The target is 5-formyltetrahydrofolate cyclo-ligase.

Target sequence: MSAAAQPPWHAHEETAAQRSRPRDAAEEKDRLRRQVRARRAHRSARRRAEVADRLAEVVLTIPAVADARCVSVYASRPGEPGTGPLIEELAARGVRLLLPVLGTGLQRDWAEYAGADDLRERAPGRPPEPSGDPLGAEAVGHADVVLVPALAVDATGGRLGQGGGWYDRVLTHVRPGVPVIALVHEDEVLEQVPREGHDVTVTAVATPDGWHPVAAVAPEA

Starting minibinder sequence: QQVSEQFVIYIESWKKQAKKRGTAKQLRNQLRIFRLAAKASGGNPEAQAMFQEVIRLLQRKLREAEQ

In silico complex, binder last:
């Protein structure tokens, strides 16, 4: 809040705690999602291409990514910071890449990336998928690092996703200690995102302008 | 409170990378983000100190980039 803020703003009687209550959090999440999506829609194609190249350069410098033999990653949607160049460079380095595919029912599954020419659009507006056989939901357990999409993140590692709960299920199969890294645009790192009880925190955040780790409290002795 | 060994490794790696290059715009964005991180880590003095060290490095690099 600005030090020059108008005197009666606190008289609206909305506080961060009131906005963070469970019902208010869901409404705040939806409002924030709309705001982020609107900003993403205004980016030009040239800006999106520049972002994708810069994001790849940034992510490849993160120690866990630089050392990984198996990476869980995703084909970016329009408006997201593009993952194409990142995926291509990881594949060129011989890294095994696991990309999400639709499983049976509401389950999410994985398939191995086999090149850009192998990615197929299954439906309009959905991210393309590799054509190989699904490996099973637990296949992400092979990943040395998990790259996740987000609409926004905050400094404590809170993540605002698309709202489907998909990554809650993914993380049940990830080995303990494996870093989870959110990829967002630079203006999507916020002071705070709305919180709910068991939201997963990310280990680090990457934007096209750079990356930063999230501080974690060491386990008690 | 303490920080994890992974966090220490990440901060040290980040500092090594920052010695190379950055545009003034990139440095300003990183500075904003680390200030948010420092503010959010007020209950963890070790993490806050490490973020403040990064902030000082970024401030120095930004002054150099703007001259």
């Amino acid at each position: 809040m600005s030090a020059a803020a108008q005197p009666p703003w606190h008289a609206h009687e909305e506080t961060a705690a009131q906005r963070s209550r469970p019902r208010d959090a869901a409404e705040e999440k939806d409002r924030l999602r709309r705001q982020v999506r609107a900003r993403r829609a205004h980016r030009s194609a040239r800006r999106r291409a520049e972002v994708a190249d810069r994001l790849a350069e940034v992510v490849l410098t993160i120690p866990a990514v630089a050392d990984a033999r198996c990476v869980s990653v995703y084909a970016s949607r329009p408006g997201e910071p593009g993952t194409g160049p990142l995926i291509e460079e990881l594949a060129a380095r011989g890294v095994r890449l696991l990309l999400p595919v639709l499983g049976t029912g509401l389950q999410r599954d994985w398939a191995e990336y086999a090149g850009a020419d192998d990615l197929r659009e299954r439906a309009p507006g959905r991210p393309p998928e590799p054509s190989g056989d699904p490996l099973g939901a637990e296949a992400v357990g092979h990943a040395d690092v998990v790259l996740v999409p987000a609409l926004a993140v905050d400094a404590t590692g809170g993540r605002l996703g698309q709202g489907g709960g998909w990554y809650d299920r993914v993380l049940t199969h990830v080995r303990p200690g494996v870093p989870v890294i959110a990829l967002v645009h630079e203006d999507e790192v916020l002071e705070q995102v709305p919180r709910e009880g068991h939201d997963v925190t990310v280990t680090a955040v990457a934007t096209p302008d750079g990356w930063h780790p999230v501080a974690a409290v060491a386990p008690e002795a | 409170q303490q920080v994890s060994e992974q966090f220490v490794i990440y901060i040290e790696s980040w500092k090594k990378q920052a010695k190379k290059r950055g545009t003034a715009k990139q440095l300003r964005n990183q500075l904003r983000i680390f200030r948010l991180a420092a503010k959010a880590s007020g209950g963890n003095p070790e993490a806050q100190a490490m973020f403040q060290e990064v902030i000082r490095l970024l401030q120095r690099k930004l002054r150099e980039a703007e001259q």

All structures and changes in binding described here are computed predictions, with no laboratory measurement behind them.

The first step makes the replacement Gln26Tyr in the binder's second helix, where glutamine rests against the target's Asp209. Computed binding goes down sharply, so the starting design remains the template. Tyrosine still touches Asp209, but the binder's Asn29 and Gln30 lose their hydrogen bonds to that residue and to the target's Trp211 backbone, respectively. The ring probably crowds this polar patch.

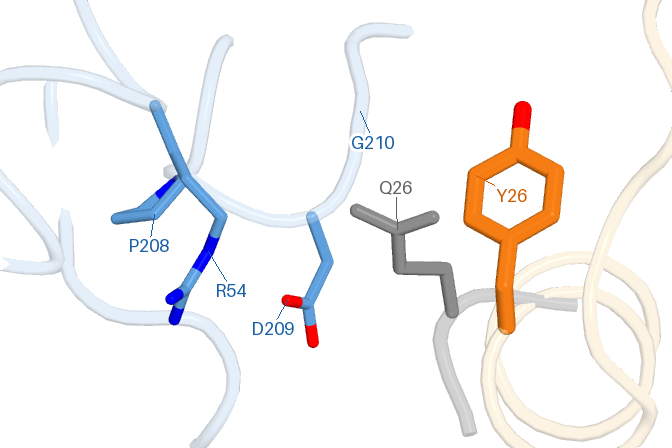
Gln26Tyr near the target's Asp209 and Gly210, with the old side chain gray, the new one orange and target residues blue. These views use one predicted model apiece and draw its polar contacts as dashes; the text counts only contacts that most of the models share.

The next step combines Lys25Tyr, Gln26Leu and Leu36Thr. In the template, Lys25 forms a salt bridge with the target's Asp209, Gln26 touches the same aspartate, and Leu36 lies against the target's Glu191. The variant is expected to be a much weaker binder and is discarded. Its placement is too uncertain to read contacts from, though removing two polar partners of Asp209 may contribute.

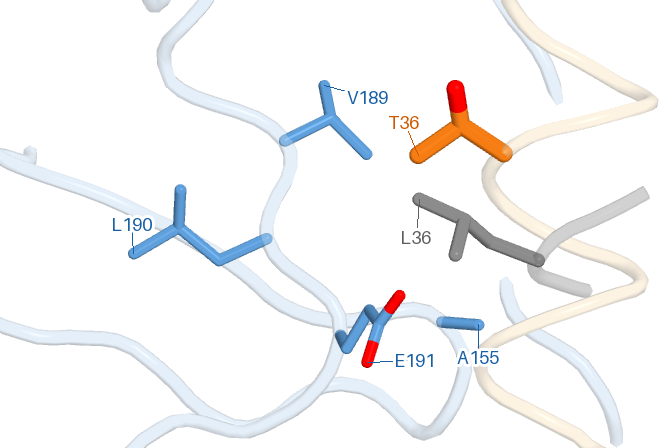
Leu36Thr with the target's Ala155, Val189, Leu190 and Glu191.

Val3Ala, Leu36Ile and Asn44Thr follow. Of these binder residues, Val3 has no stable contact, Leu36 meets the target's Glu191, and Asn44 grazes its Ala216 and Val217. The set is predicted to be strongly deleterious and is dropped. Isoleucine keeps the Glu191 contact, while the binder's Gln30 loses its backbone hydrogen bond to the target's Trp211. These small differences do not readily explain so large a decline.

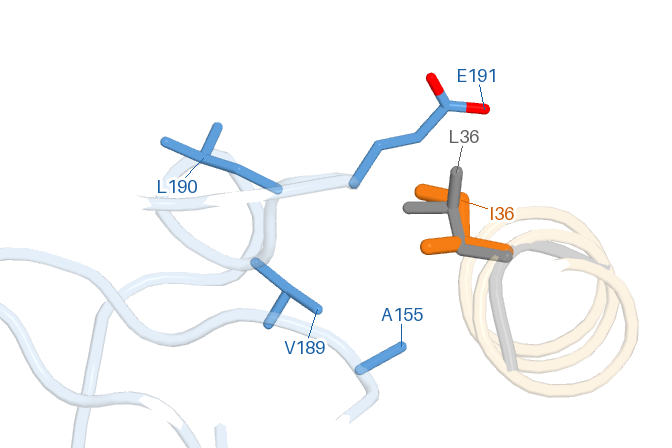
Leu36Ile beside the target's Val189, Leu190 and Glu191.

Another step makes Gln1Met, Phe7Met and Tyr10Phe. Gln1 only brushes the target's Val217, but two first-helix rings reach further: Phe7 covers the target's Pro213, Val214 and Ala215, and Tyr10 its Pro63, Ala204, Trp211 and Pro213. Computed binding falls, and the template is kept. The binder shifts, Met7 retains only Pro213, Phe10 leaves Pro63, and the binder's Trp14 parts from Trp211. The original rings may fit this largely nonpolar surface better, although neither replacement is isolated.

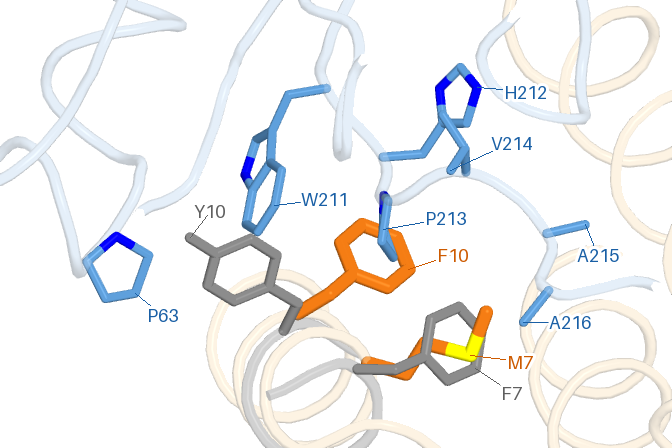
Tyr10Phe and Phe7Met with the target's Pro63 and the stretch from Trp211 to Ala216.

Ser13Asn, Arg32Trp and Ala40Leu come next. Ser13 touches the target's Pro63, Arg32 hydrogen-bonds to the backbone of its Glu186 and Val189, and Ala40 sits against its Ala155. A far weaker binder is expected, leaving the template unchanged. No reliable arrangement of the complex emerges, so the loss of arginine's hydrogen bonds and the added bulk are only possible causes.

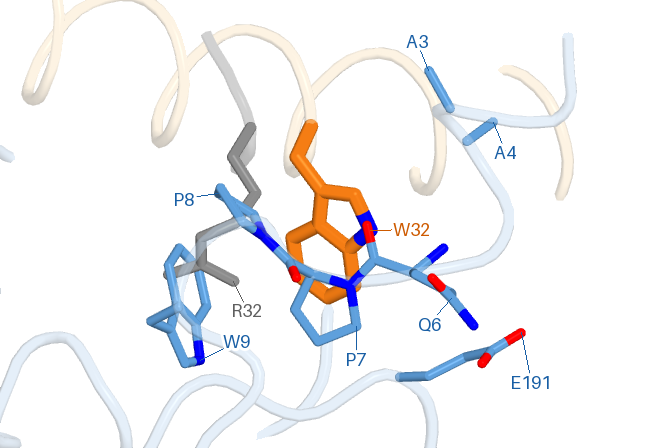
Arg32Trp with target residues including Pro7, Pro8, Trp9 and Glu191.

Gln2Glu alters a residue of the binder's N-terminal loop that skims the target's Ala216 and Ala218. The replacement is predicted to be neutral and is not adopted. Glu2 and the binder's Ser4 form backbone-to-backbone hydrogen bonds with Ala218 and Ala216, respectively, while the binder's Phe34 and Ala40 lose packing against the target's Pro213 and Ala155. The gains and losses may cancel.

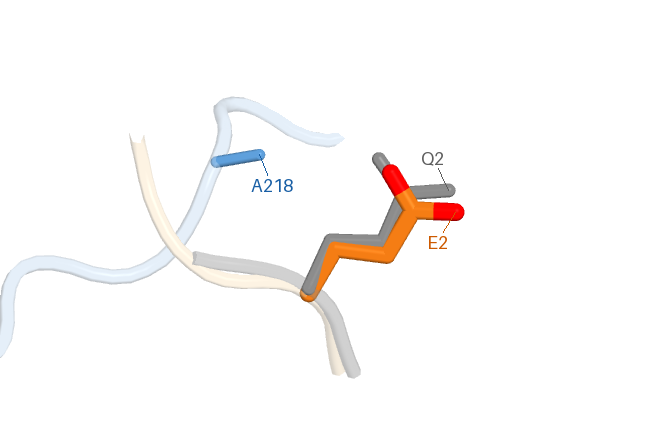
Gln2Glu beside the target's Ala218.

Gln17Asn shortens a first-helix side chain that packs against and hydrogen-bonds to the target's Thr61 and Trp211. Computed binding is essentially unchanged, and the template retains glutamine. Asparagine merely grazes Thr61, which suggests that these hydrogen bonds add little net stability, perhaps because water can satisfy the same groups.

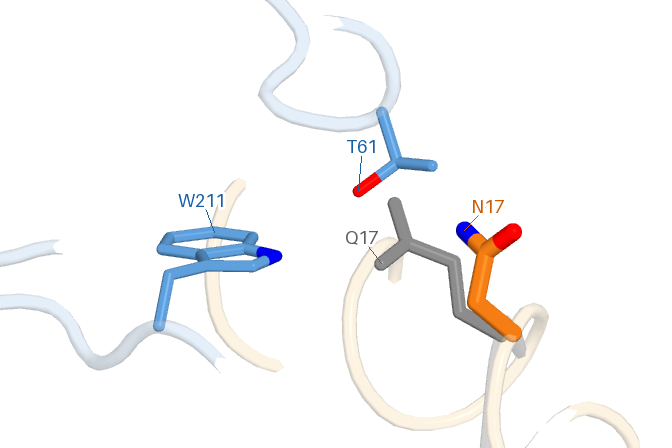
Gln17Asn with the target's Thr61 and Trp211.

The following step joins Tyr10Leu, Trp14Met and Lys25Glu. Both binder rings lie on the target's Trp211, with Trp14 also bonding to its backbone, and Lys25 pairs with the target's Asp209. Together the replacements are predicted to be deleterious, and none is kept. Leu10 and Met14 both reach the target's Trp211 and Pro213, but Leu10 misses Pro63 and Glu25 has no lasting partner. Reduced aromatic packing and the broken salt bridge could each matter.

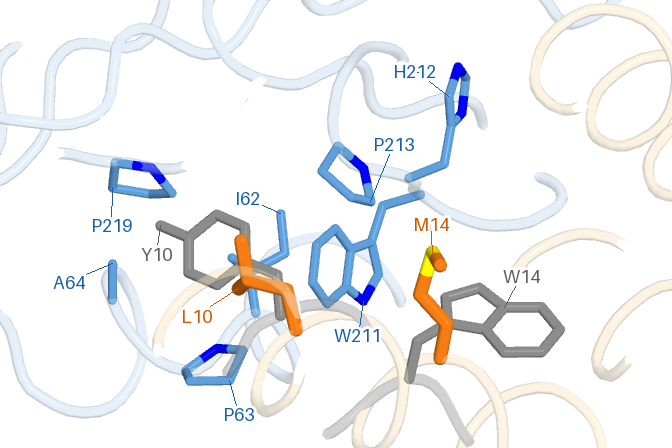
Tyr10Leu and Trp14Met near the target's Pro63, Trp211 and Pro213.

Gln2Lys, Phe7Gln and Lys39Val act on the binder's lightly engaged N-terminus, its ring over the target's Pro213 to Ala215, and its salt bridge to the target's Glu191. Computed binding drops steeply, and the template stands. The binder moves, and none of the new residues holds a contact. Polar glutamine is probably a poor match for the nonpolar patch, and valine cannot pair with a carboxylate.

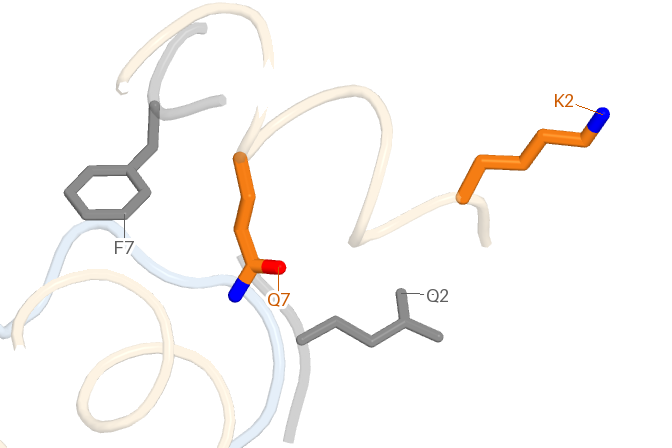
Phe7Gln and Gln2Lys, with the old binder laid onto the new pose and no target residue close enough to be drawn.

Arg32Phe, made alone, replaces the second-helix residue that hydrogen-bonds to the target's backbone at Glu186 and Val189. This variant is expected to be a weaker binder and is set aside. Phenylalanine makes only glancing contact with Val189, and the binder's Gln30 loses its bond to the target's Trp211. The loop seems to favor a long donor for its carbonyls, consistent with the earlier decline of the variant containing tryptophan here.

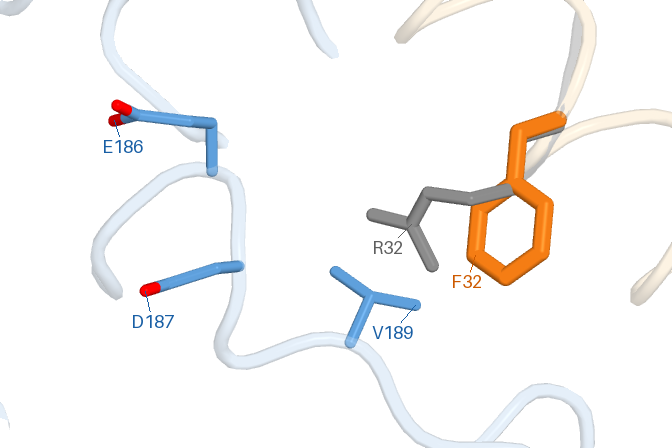
Arg32Phe with the target's Glu186, Asp187 and Val189.

Gln2Leu, Tyr10Leu and Ala40Met are then combined. Gln2 is peripheral, Tyr10 spans the target's Pro63, Ala204, Trp211 and Pro213, and Ala40 meets its Ala155. The predicted effect is deleterious, so the template is retained. Met40 extends to the target's Glu191 and Leu10 to its Thr203, but Leu10 gives up Pro63 and Ala204, and the binder's Asn29 no longer bonds to the target's Asp209. The added contacts apparently fail to compensate.

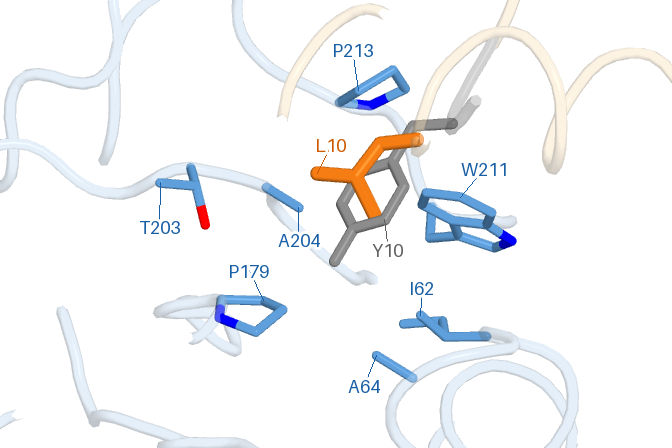
Tyr10Leu among the target's Thr203, Ala204, Trp211 and Pro213.

The next step introduces Phe7Ile, Phe34Ser and Lys39Arg. Both phenylalanines rest on the target's Pro213, Phe34 also touches its His212, and Lys39 pairs with its Glu191. Computed binding goes down by a wide margin, and the set is rejected. In a shifted complex, Ile7 scarcely reaches Pro213, Ser34 makes no stable contact, and Arg39 only brushes Glu191 despite keeping the charge. Stripping two rings from around the proline is a likely cause.

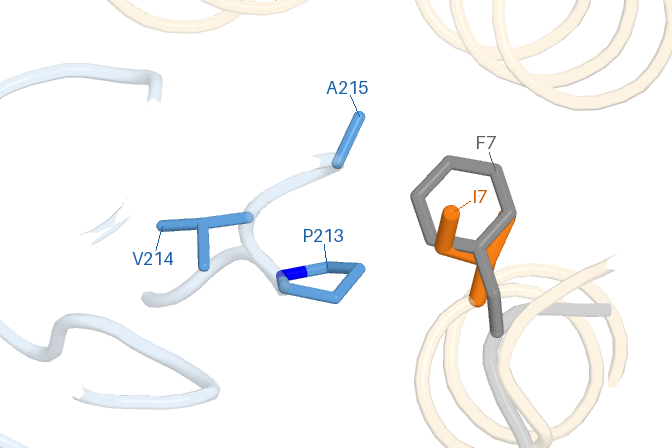
Phe7Ile with the target's Pro213, Val214 and Ala215.

Trp14Tyr changes the first-helix ring that packs against the target's Trp211 and hydrogen-bonds to its backbone. The replacement is predicted to be beneficial, and this variant becomes the template. Tyrosine keeps the packing without the hydrogen bond, so that bond appears dispensable. The smaller ring may fit more comfortably, but the contacts alone do not explain the gain.

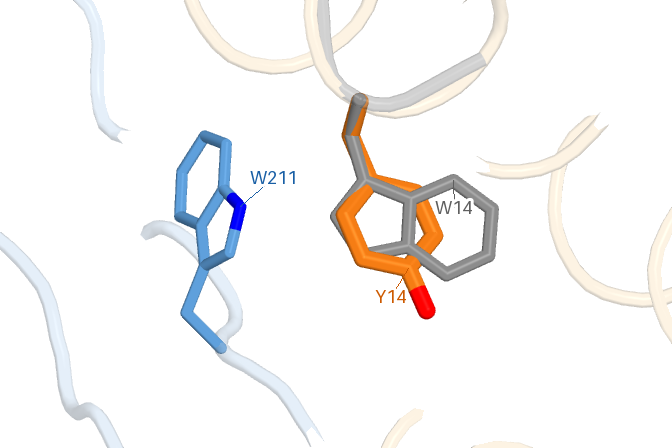
Trp14Tyr beside the target's Trp211.

On this template, the next step makes Tyr10Leu, Lys25Arg and Phe51Gln. Tyr10 covers the target's Pro63, Trp211 and Pro213, Lys25 pairs with its Asp209, and Phe51, in the third helix, lies on its Ala215. The result is expected to be a weaker binder and is not carried forward. Arginine preserves the salt bridge, whereas Leu10 again misses Pro63 and Gln51 hardly touches Ala215. Lost nonpolar packing is thus the more plausible explanation.

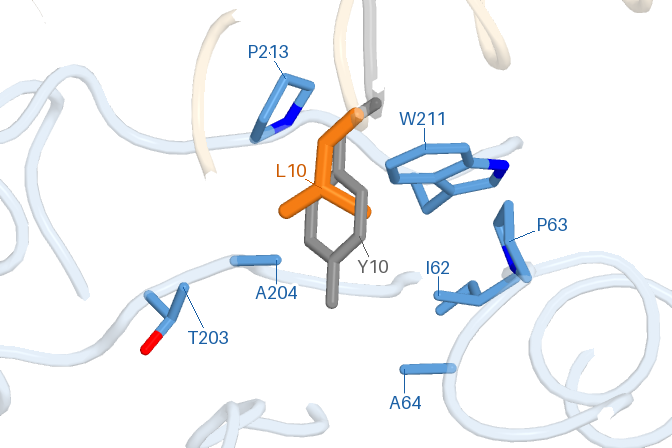
Tyr10Leu near the target's Pro63, Trp211 and Pro213.

Gln17Glu, Asn29Asp and Leu36Trp are tried together. Gln17 hydrogen-bonds to the target's Thr61 and Trp211, Asn29 to its Asp209 and Glu186 backbone, and Leu36 touches its Glu191. The combination is predicted to be highly deleterious, and the template stays. Trp36 adds contact with the target's Leu190, but both new acids lose the hydrogen bonds of the amides they replace. Asp29 also faces the like charge of Asp209, a probable source of repulsion.

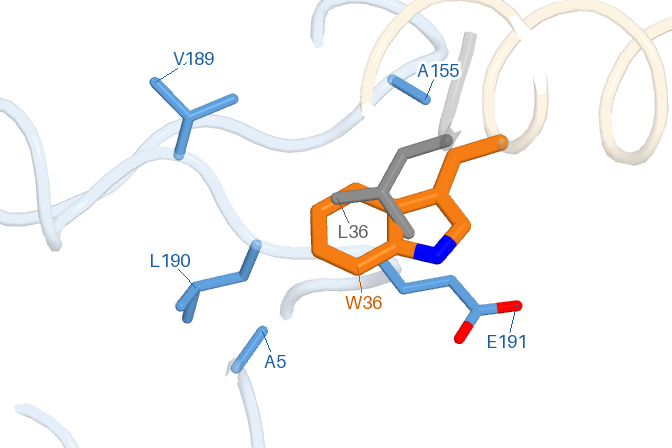
Leu36Trp with the target's Val189, Leu190 and Glu191.

Gln2His, Ile11Met and Tyr14Gly follow. Gln2 grazes the target's Ala216 and Val217, Ile11 meets its Pro213, and Tyr14 lies on its Trp211. Computed binding goes down, so these replacements are dropped. Met11 still reaches Pro213, but Gly14 offers Trp211 nothing. The missing ring, together with glycine's tendency to destabilize helices, may account for the decline.

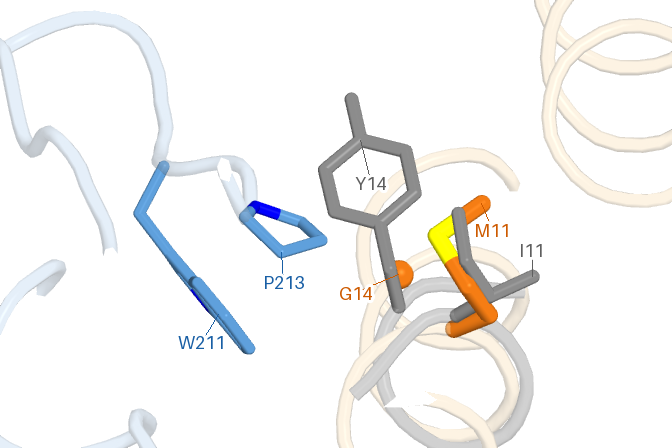
Ile11Met and Tyr14Gly with the target's Trp211 and Pro213.

Another step brings together Gly22Met, Asn29Ser and Ala37Val. Gly22, in a binder loop, has no stable contact, Asn29 bonds to the target's Asp209 and Glu186 backbone, and Ala37 just reaches its Ala155. A stronger binder is expected, and all three replacements enter the template. Met22 grazes Asp209, Ser29 keeps the hydrogen bond to it, and Val37 packs against the target's Ala155 and Ala215. The binder's Lys25 also gains a salt bridge to Glu186. Fuller packing and better charge pairing may both help, but no single replacement can be credited.

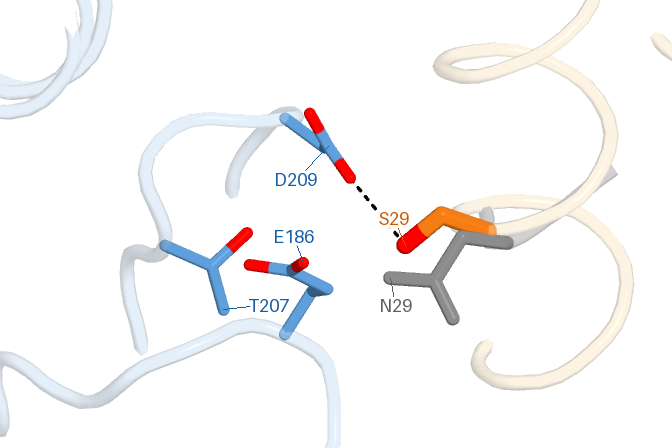
Asn29Ser with the target's Glu186, Thr207 and Asp209.

The best design overall carries Trp14Tyr, Gly22Met, Asn29Ser and Ala37Val. Its interface is confidently modelled, and it is expected to be a much stronger binder than the starting design.

Final sequence: QQVSEQFVIYIESYKKQAKKRMTAKQLRSQLRIFRLVAKASGGNPEAQAMFQEVIRLLQRKLREAEQ

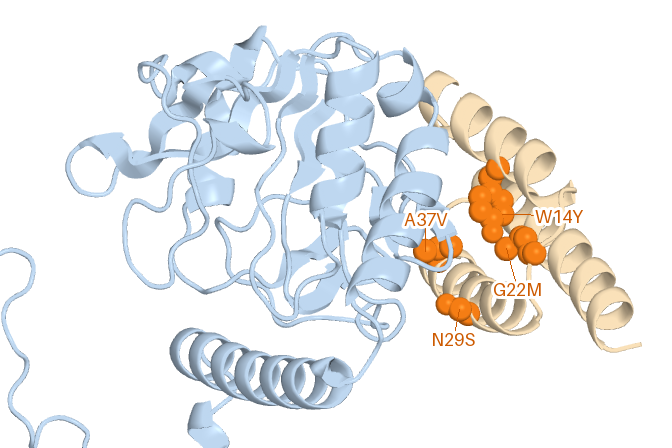
The whole final complex, with the target pale blue, the binder pale orange and side chains that differ from the start as orange spheres.

The predictions favor a binder that covers the target's Trp211 to Ala215 stretch and nearby Pro63 with aromatic and nonpolar side chains. Binder residues Phe7, Tyr10, Ile11, Phe34 and Phe51 surround the target's Pro213, Tyr10 also reaches Pro63, and tyrosine is preferred to tryptophan at position 14 against Trp211. Val37 offers compact packing against the target's Ala155 and Ala215. Every variant that replaces Phe7, Tyr10, Phe34 or Phe51 has lower computed binding, though always with other replacements present.

Along the target's acidic loops, the predictions favor hydrogen-bond donors and positive charge. The binder's Lys25 pairs with Glu186 and Asp209, Ser29 bonds to Asp209, and Lys39 pairs with Glu191, while Gln30 and Arg32 engage the target's backbone. The clearest things to avoid are tyrosine at binder position 26 and phenylalanine at 32, each predicted to be deleterious alone. Combined replacements also argue against acids at 25 or 29, glycine at 14 and changes to Leu36. Positions 2 and 17 appear to tolerate at least a conservative replacement.